# Designing a minibinder for a Thermoplasmata CoA-binding protein

Target, a CoA-binding protein from Thermoplasmata: MRIMLIKNEDKILKIAKNAKNVAVVGISENKERASYQISQQIKDRYNLFMVNPRYYGKEILGKKVYASLKDIEEKIDIVNVFRNPKFIEEILREAVEINAKVVWLQPGSENMELIEKYKDKIDIIYNSCLGVVSKMIK

Starting binder: DDEIEEAFEDLIEALREAGREDEAPDIIRFLANLYRVAKKDEERDDDDDDEIFDFRSLEIEINEFTRLIRLLASQ

Predicted starting complex, target first:
Amino acid sequence: MRIMLIKNEDKILKIAKNAKNVAVVGISENKERASYQISQQIKDRYNLFMVNPRYYGKEILGKKVYASLKDIEEKIDIVNVFRNPKFIEEILREAVEINAKVVWLQPGSENMELIEKYKDKIDIIYNSCLGVVSKMIK
Amino acid sequence: DDEIEEAFEDLIEALREAGREDEAPDIIRFLANLYRVAKKDEERDDDDDDEIFDFRSLEIEINEFTRLIRLLASQ
């Protein structure tokens, strides 16, 4: 899937290169989790906005944790999602509501039924890792 | 392990061809660490509601990185 659309790869690379504000939905305080590790790798490239109602009121990687995407005042370029596929619909609805530019479903968070449902409402990237893509764009 | 070493050697060569060889230690460390994280997540039994991260085999991810570096360099 990821290699058969070279023009999609160009779009993905351009999105990652031009973005400034990234919301990290499903951020974990556990340093052994992908959400933490990837956020640590990209924090110098992007303004990160941490979102997880479980950790609301805490700080992760020096950033306060929001309960919802809707609480962020800044315009969000990428909604970077680390969540079980059966729980991403609320994230998709909120991303559309705040007019985020793209939802980036990290590997393992994709839900093809929901992607089909929302693809005409917001741009969706799936089966690609923002952390890996960020290493490619220099 | 021999296949993984070969994949890393090819990645280093691709980075060299692109003028980015000095980034190789960091990129290798990053990819190996993501694989370790994904492997540990696979072993967890109580975490399916919070986060899932699916990083396939390390060899596959290295080879895809190498392919994309070469693609970018050809543009």

Every structure and binding outcome here comes from computation rather than experiment.

## Step 1: Aspartate in place of Leu31, glutamine in place of Leu34

Q: In the binder's second helix, Leu31 rests against the target's Val132, and Leu34 against its Ile38. With both replacements, would predicted binding get stronger?

A: No, it would weaken sharply, and the starting binder remains the parent sequence. No reliable bound arrangement emerges, probably because polar groups suit this hydrophobic patch poorly.

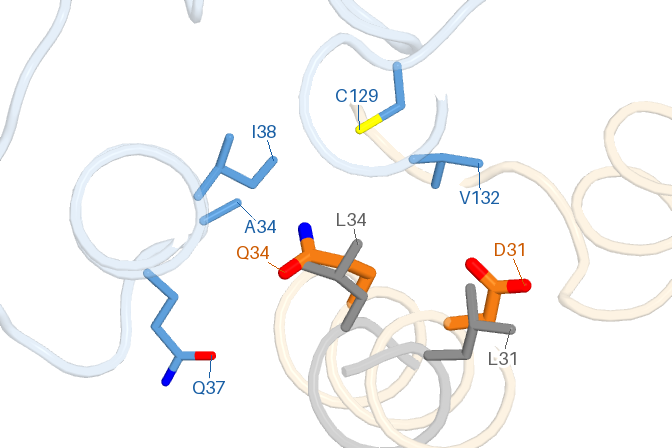
Aspartate in place of Leu31 and glutamine in place of Leu34 near the target's Val132 and Ile38, with old side chains gray, new ones orange and target residues blue. The close-ups each come from a single predicted structure, whose polar contacts are dashed; the description keeps to bonds found in a majority of the models.

## Step 2: Glycine in place of Val37, serine in place of Glu64

Q: Val37, in the second helix, meets the target's Arg33, Ala34 and Gln37; Glu64, in the third, has no lasting contact. What is the expected affinity change?

A: A decrease, so the parent stays. Gly37 only grazes the target's Glu32, and Ser64 finds no partner. Glycine may cost both packing and helix stability, though neither replacement is tested alone.

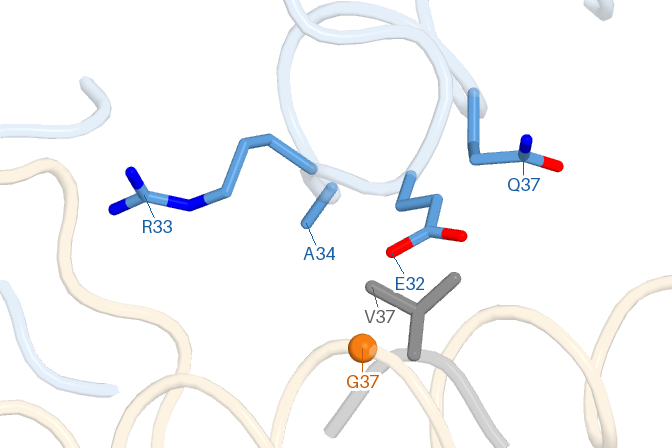
Glycine in place of Val37, beside the target's Glu32, Arg33, Ala34 and Gln37.

## Step 3: Histidine in place of Asp47

Q: Asp47, in the loop between those helices, makes no steady target contact. Does this variant represent a predicted improvement in binding?

A: No; it is neither better nor worse, and is not kept. Histidine also lacks a partner, which may explain the tolerance. Elsewhere, binder Arg67 gains a salt bridge to target Glu9.

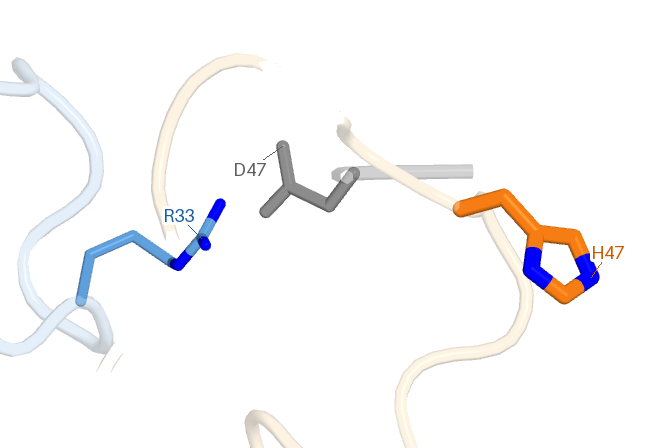
Histidine in place of Asp47, with the target's Arg33.

## Step 4: Methionine in place of Phe30

Q: Phe30, in the second helix, lies against the target's Gln41, Gly131, Val132 and Lys135. If the binder carried methionine here, would its modelled binding get stronger?

A: Yes, and this becomes the parent sequence. Met30 retains the contacts with Val132 and Lys135; a flexible hydrophobic chain may fit there more comfortably than a rigid ring. Binder Arg67 again pairs with target Glu9, but that brought no benefit in step 3.

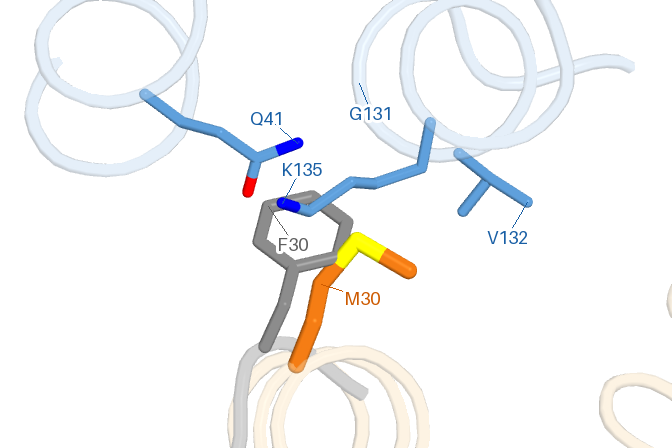
Methionine in place of Phe30, among the target's Gln41, Gly131, Val132 and Lys135.

## Step 5: Methionine in place of Arg20, serine in place of Lys40

Q: Both sit in the second helix. Arg20 hydrogen-bonds to the backbone of the target's Lys135 and Met136 and touches its Lys138, while Lys40 forms a salt bridge with its Glu32. What affinity change is expected?

A: A large decrease, so the parent stays. The model finds no trustworthy placement for the binder. Methionine cannot supply arginine's hydrogen bonds, nor serine lysine's charge, and either loss could matter.

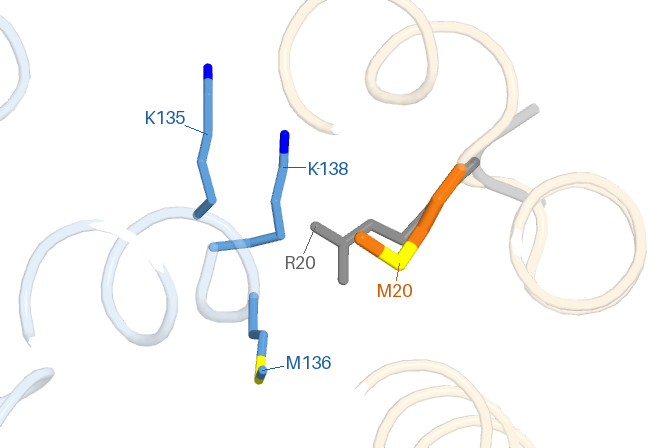
Methionine in place of Arg20, laid onto the earlier design's pose near the target's Lys135, Met136 and Lys138.

## Step 6: Tyrosine in place of Arg67

Q: Arg67, in the third helix, forms a salt bridge with the target's Glu9. Is this variant predicted to improve binding?

A: No; it does about as well, and is not kept. Tyrosine just brushes the target's Arg2 and Ile6, suggesting that the salt bridge contributes little.

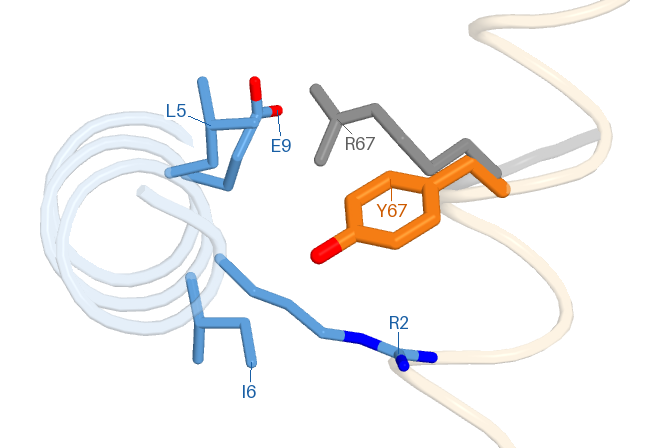
Tyrosine in place of Arg67, near the target's Arg2, Ile6 and Glu9.

## Step 7: Leucine in place of Arg20

Q: Arg20 reaches from the second helix to the backbone of the target's Lys135 and Met136. With leucine here, would computed binding get stronger?

A: No, it would weaken greatly, so the parent stays. Leucine makes no steady contact, and binder Phe55 and Phe65 lose touch with target Val132 and Lys135, respectively. Together with step 5, this suggests that a hydrophobic chain cannot stand in for the long, polar arginine.

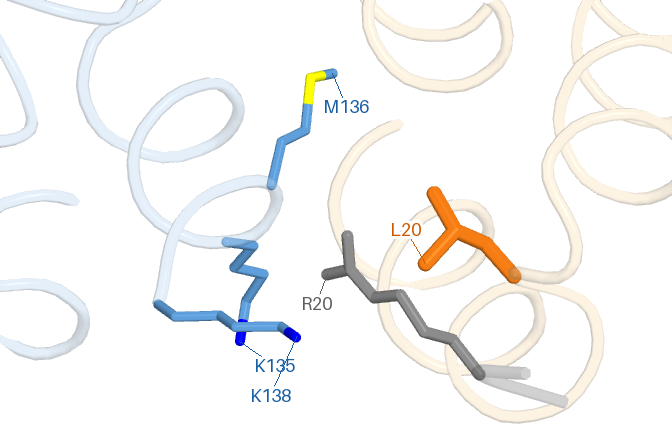
Leucine in place of Arg20, with the target's Lys135, Met136 and Lys138.

## Step 8: Serine in place of Phe53, methionine in place of Ile69

Q: The loop's Phe53 nestles among the target's Ala34, Ile38, Pro107 and Cys129; Ile69, in the third helix, touches its Met136. What is the expected affinity change?

A: A large decrease; neither is kept. Met69 still reaches Met136, but Ser53 retains only Ala34, and binder Asp50 and Glu51 lose hydrogen bonds to the target backbone. The missing ring is the likelier cause, since serine cannot fill its hydrophobic space.

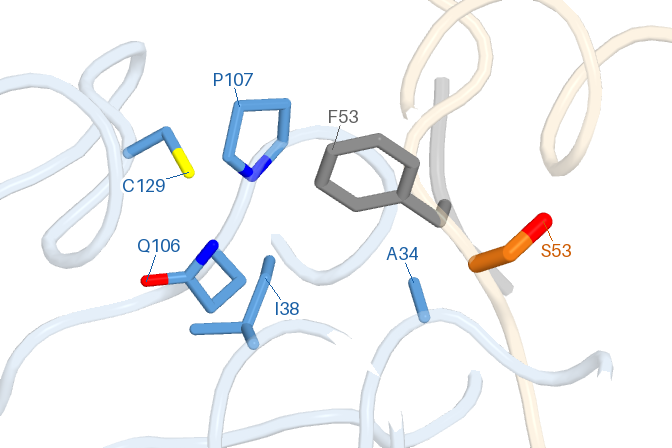
Serine in place of Phe53, near the target's Ala34, Ile38, Pro107 and Cys129.

## Step 9: Arginine in place of Lys40, glycine in place of Asp45

Q: Lys40, in the second helix, pairs with the target's Glu32, while the loop's Asp45 has no steady partner. Does this variant represent a modelled improvement?

A: Yes, and it becomes the parent sequence. Neither new residue holds a target contact, but binder Asp47 and Asp49 gain backbone hydrogen bonds to target Asn84, and binder Asp48 pairs with target Lys86. Glycine may let the acidic loop settle, although its effect cannot be separated from arginine's.

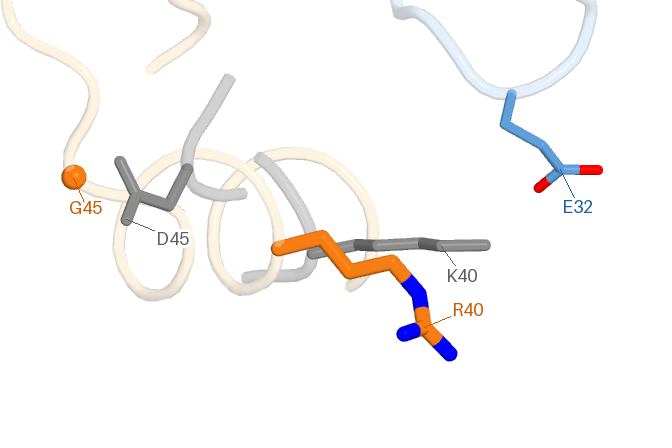
Arginine in place of Lys40 and glycine in place of Asp45, with the target's Glu32.

## Step 10: Glutamate in place of Asp49, arginine in place of Gln75

Q: The loop's Asp49 forms a salt bridge with the target's Arg33 and a backbone hydrogen bond to its Asn84. Gln75, at the binder's end, skims the target's Ile6 and Asp10. With both replacements, would predicted binding get stronger?

A: No, it would weaken, so the parent stays. Arg75 pairs with Asp10, but Glu49 loses both of aspartate's interactions, and binder Asp48 parts from target Lys86. The longer acid may unsettle the loop.

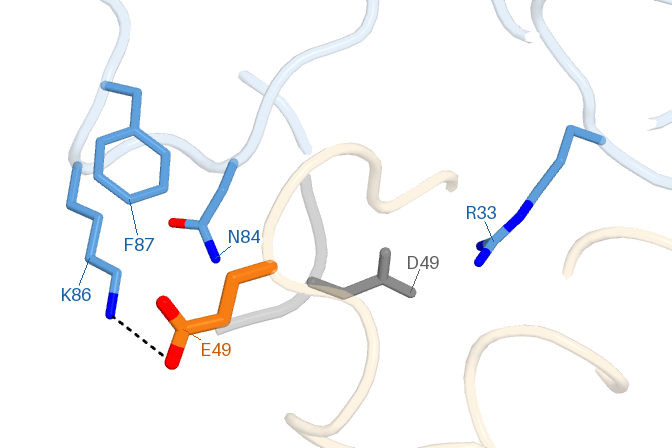
Glutamate in place of Asp49, near the target's Arg33, Asn84, Lys86 and Phe87.

## Step 11: Phenylalanine in place of Met30, glutamate in place of Asp49

Q: Met30, in the second helix, now touches the target's Gln41, Val132 and Lys135; the loop's Asp49 engages its Arg33 and Asn84. What affinity change is expected?

A: A large decrease; neither is kept. Phe30 adds a contact with target Gly131, yet step 4 favored methionine. Glu49 keeps Arg33 but loses Asn84, while binder Asp50 and Glu51 each lose a backbone hydrogen bond. Both replacements plausibly contribute.

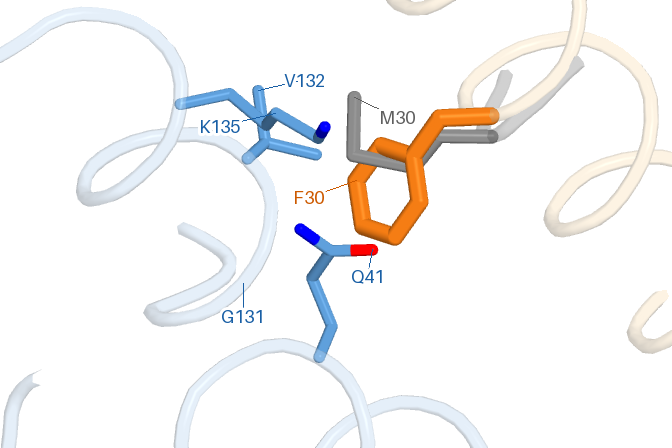
Phenylalanine in place of Met30, among the target's Gln41, Gly131, Val132 and Lys135.

## Step 12: Phenylalanine in place of Met30, arginine in place of Ile60

Q: Met30 lies on the target's Gln41, Val132 and Lys135, whereas Ile60, in the third helix, has no lasting contact. Is this variant a predicted improvement?

A: No, a regression, so the parent stays. Phe30 again adds target Gly131, and Arg60 only grazes target Asn127. Undoing step 4 could explain the decline, though arginine may share responsibility.

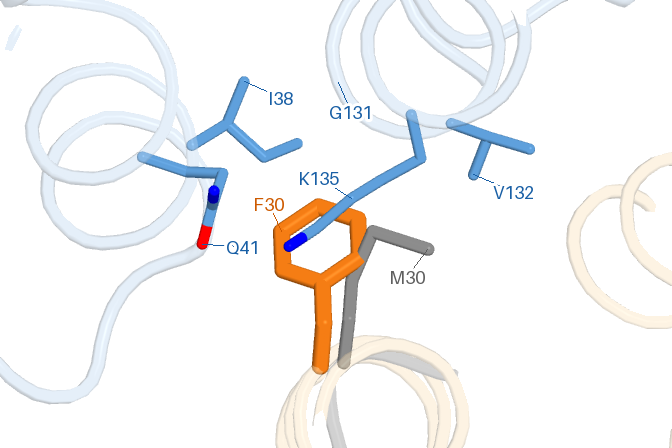
Phenylalanine in place of Met30, beside the target's Ile38, Gln41, Val132 and Lys135.

## Step 13: Asparagine in place of Asp54

Q: The loop's Asp54 shares a backbone-to-backbone hydrogen bond with the target's Pro107. With asparagine here, would modelled binding get stronger?

A: No, it would stay about the same, and the replacement is not kept. Asn54 preserves the bond and leans on the target's Pro107 and Gly108. A backbone bond presumably has little need of the side chain's charge.

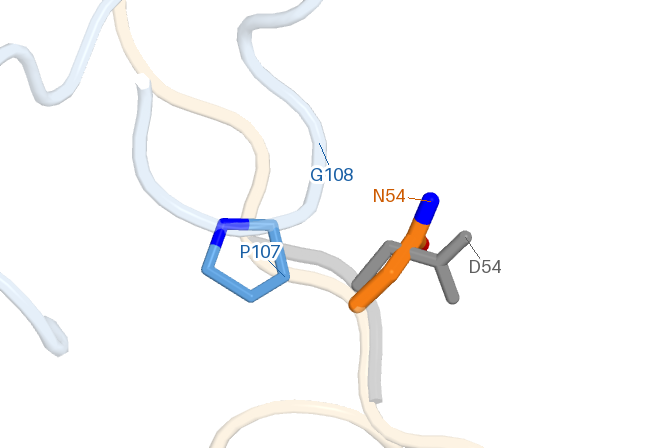
Asparagine in place of Asp54, beside the target's Pro107 and Gly108.

## Step 14: Glutamine in place of Ser57, arginine in place of Ile60

Q: Both sit in the third helix without steady target contacts. What is the expected affinity change?

A: A decrease, so the parent stays. Neither new residue finds a partner, and binder Asp47 and Asp49 lose their bonds to target Asn84. Local contacts leave the result unexplained.

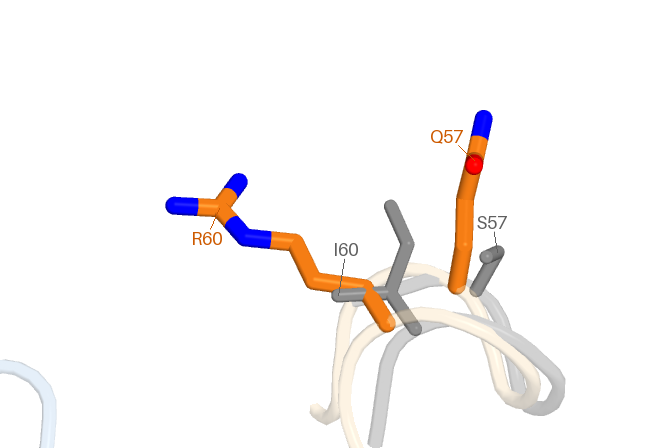
Glutamine in place of Ser57 and arginine in place of Ile60, with no target residue close enough to draw.

## Step 15: Proline in place of Leu71

Q: Leu71, late in the third helix, rests on the target's Ile6. Does this variant represent a computed improvement in binding?

A: No, a regression, and it is not kept. Proline loses that contact, but so did Leu71 in the neutral step 13. Helix distortion is a likelier reason, since proline lacks the backbone hydrogen that helices use for bonding.

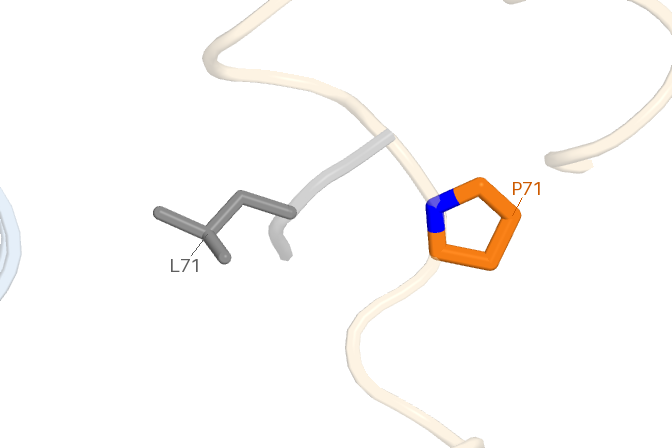
Proline in place of Leu71, with the old binder laid onto the new pose and no target residue close enough to draw.

## Step 16: Glutamate in place of Asp49, arginine in place of Ile60

Q: The loop's Asp49 engages the target's Arg33 and Asn84; Ile60, in the third helix, has no steady partner. With both replacements, would predicted binding get stronger?

A: No, it would weaken, so the parent stays. Glu49 trades both interactions for contact with target Phe87, and Arg60 gains nothing. Binder Asp47 and Asp48 also release target Asn84 and Lys86, again hinting that the loop prefers the shorter acid.

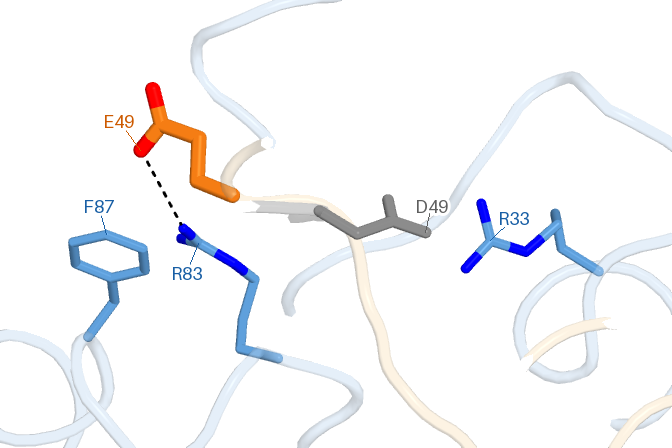
Glutamate in place of Asp49, near the target's Arg33, Arg83 and Phe87.

## Step 17: Tyrosine in place of Asp41, valine in place of Glu61

Q: Asp41, in the second helix, forms a salt bridge with the target's Arg33; Glu61, in the third, makes no lasting contact. What affinity change is expected?

A: An increase, making this the parent sequence. Tyr41 has no steady partner, while Val61 settles against the target's Cys129 and Val132. Replacing a charge beside this hydrophobic patch probably helps, though valine is not tested alone. The gain comes despite binder Arg20 losing its hydrogen bonds to the target backbone, so those bonds may not be its whole role.

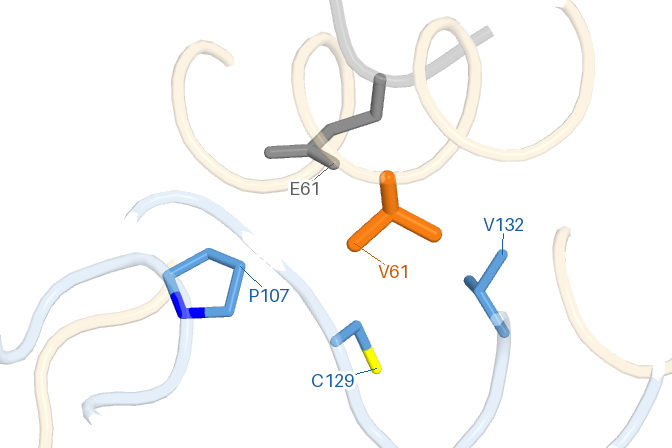
Valine in place of Glu61 near the target's Pro107, Cys129 and Val132, with the old binder laid onto the new pose.

## Step 18: Phenylalanine in place of Met30, arginine in place of Ile60

Q: In this parent, Met30 touches the target's Gln41, Gly131, Val132 and Lys135, and Ile60 meets its Pro107 and Asn127. Is this variant a predicted improvement?

A: No, a large regression; neither is kept. Phe30 keeps methionine's partners, but Arg60 merely brushes Asn127, and binder Ser57 also leaves Pro107. The pair may cost more than in step 12 because isoleucine now has packing to lose.

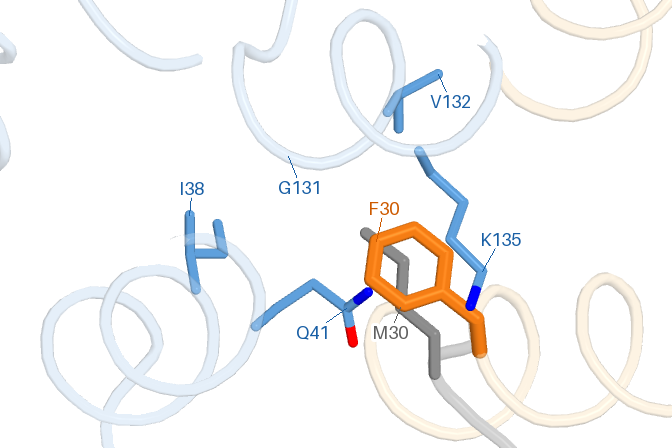
Phenylalanine in place of Met30, with the target's Gln41, Gly131, Val132 and Lys135.

## Step 19: Lysine in place of Leu68

Q: Leu68, in the third helix, lies against the target's Glu9, Leu13, Val133 and Met136. With lysine here, would computed binding get stronger?

A: No, it would stay about the same, so the parent stands. Lysine loses Val133 but keeps the other contacts and forms a salt bridge with Glu9. Its hydrocarbon stem probably mimics leucine, with the charge pair offsetting lost packing.

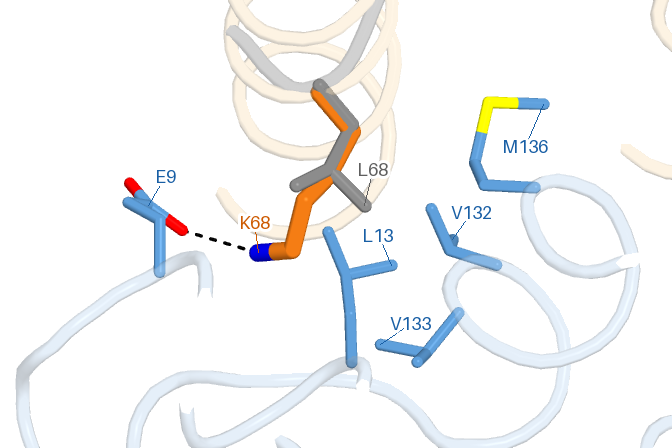
Lysine in place of Leu68, among the target's Glu9, Leu13, Val133 and Met136.

## What the predictions favor

The best design comes from step 17 and carries Met30, Arg40, Tyr41, Gly45 and Val61. It is predicted to bind far better than the starting binder, with a confidently modelled interface.

Final binder: DDEIEEAFEDLIEALREAGREDEAPDIIRMLANLYRVAKRYEERGDDDDDEIFDFRSLEIVINEFTRLIRLLASQ

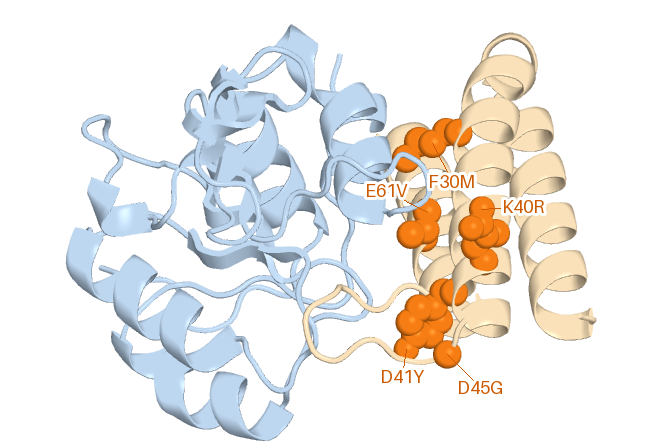
The whole final complex, with the target pale blue, the binder pale orange and side chains that differ from the start as orange spheres.

The predictions favor hydrophobic cover for the target's Val132, Met136 and Ile38 and their neighbors. The binder supplies flexible methionine at 30, leucines at 31 and 34, valines at 37 and 61, and Phe65 and Leu68. Phe53 and Ile60 also appear worth keeping, though the evidence for most of these positions comes from paired replacements or contacts alone.

They also favor an acidic binder loop facing the target's basic residues. In the final model, binder Asp50 pairs with target Arg33 and Arg54, and binder Glu51 hydrogen-bonds to target Ala34 and Ser35. Binder position 20 does best with arginine, whereas 47, 54, 67 and 68 each tolerate the replacement tried.

The predictions argue against hydrophobic residues at binder position 20, phenylalanine at 30 and proline at 71. Less certainly, they discourage polar residues at 31 and 34, small ones at 37 and 53, glutamate at 49 and arginine at 60.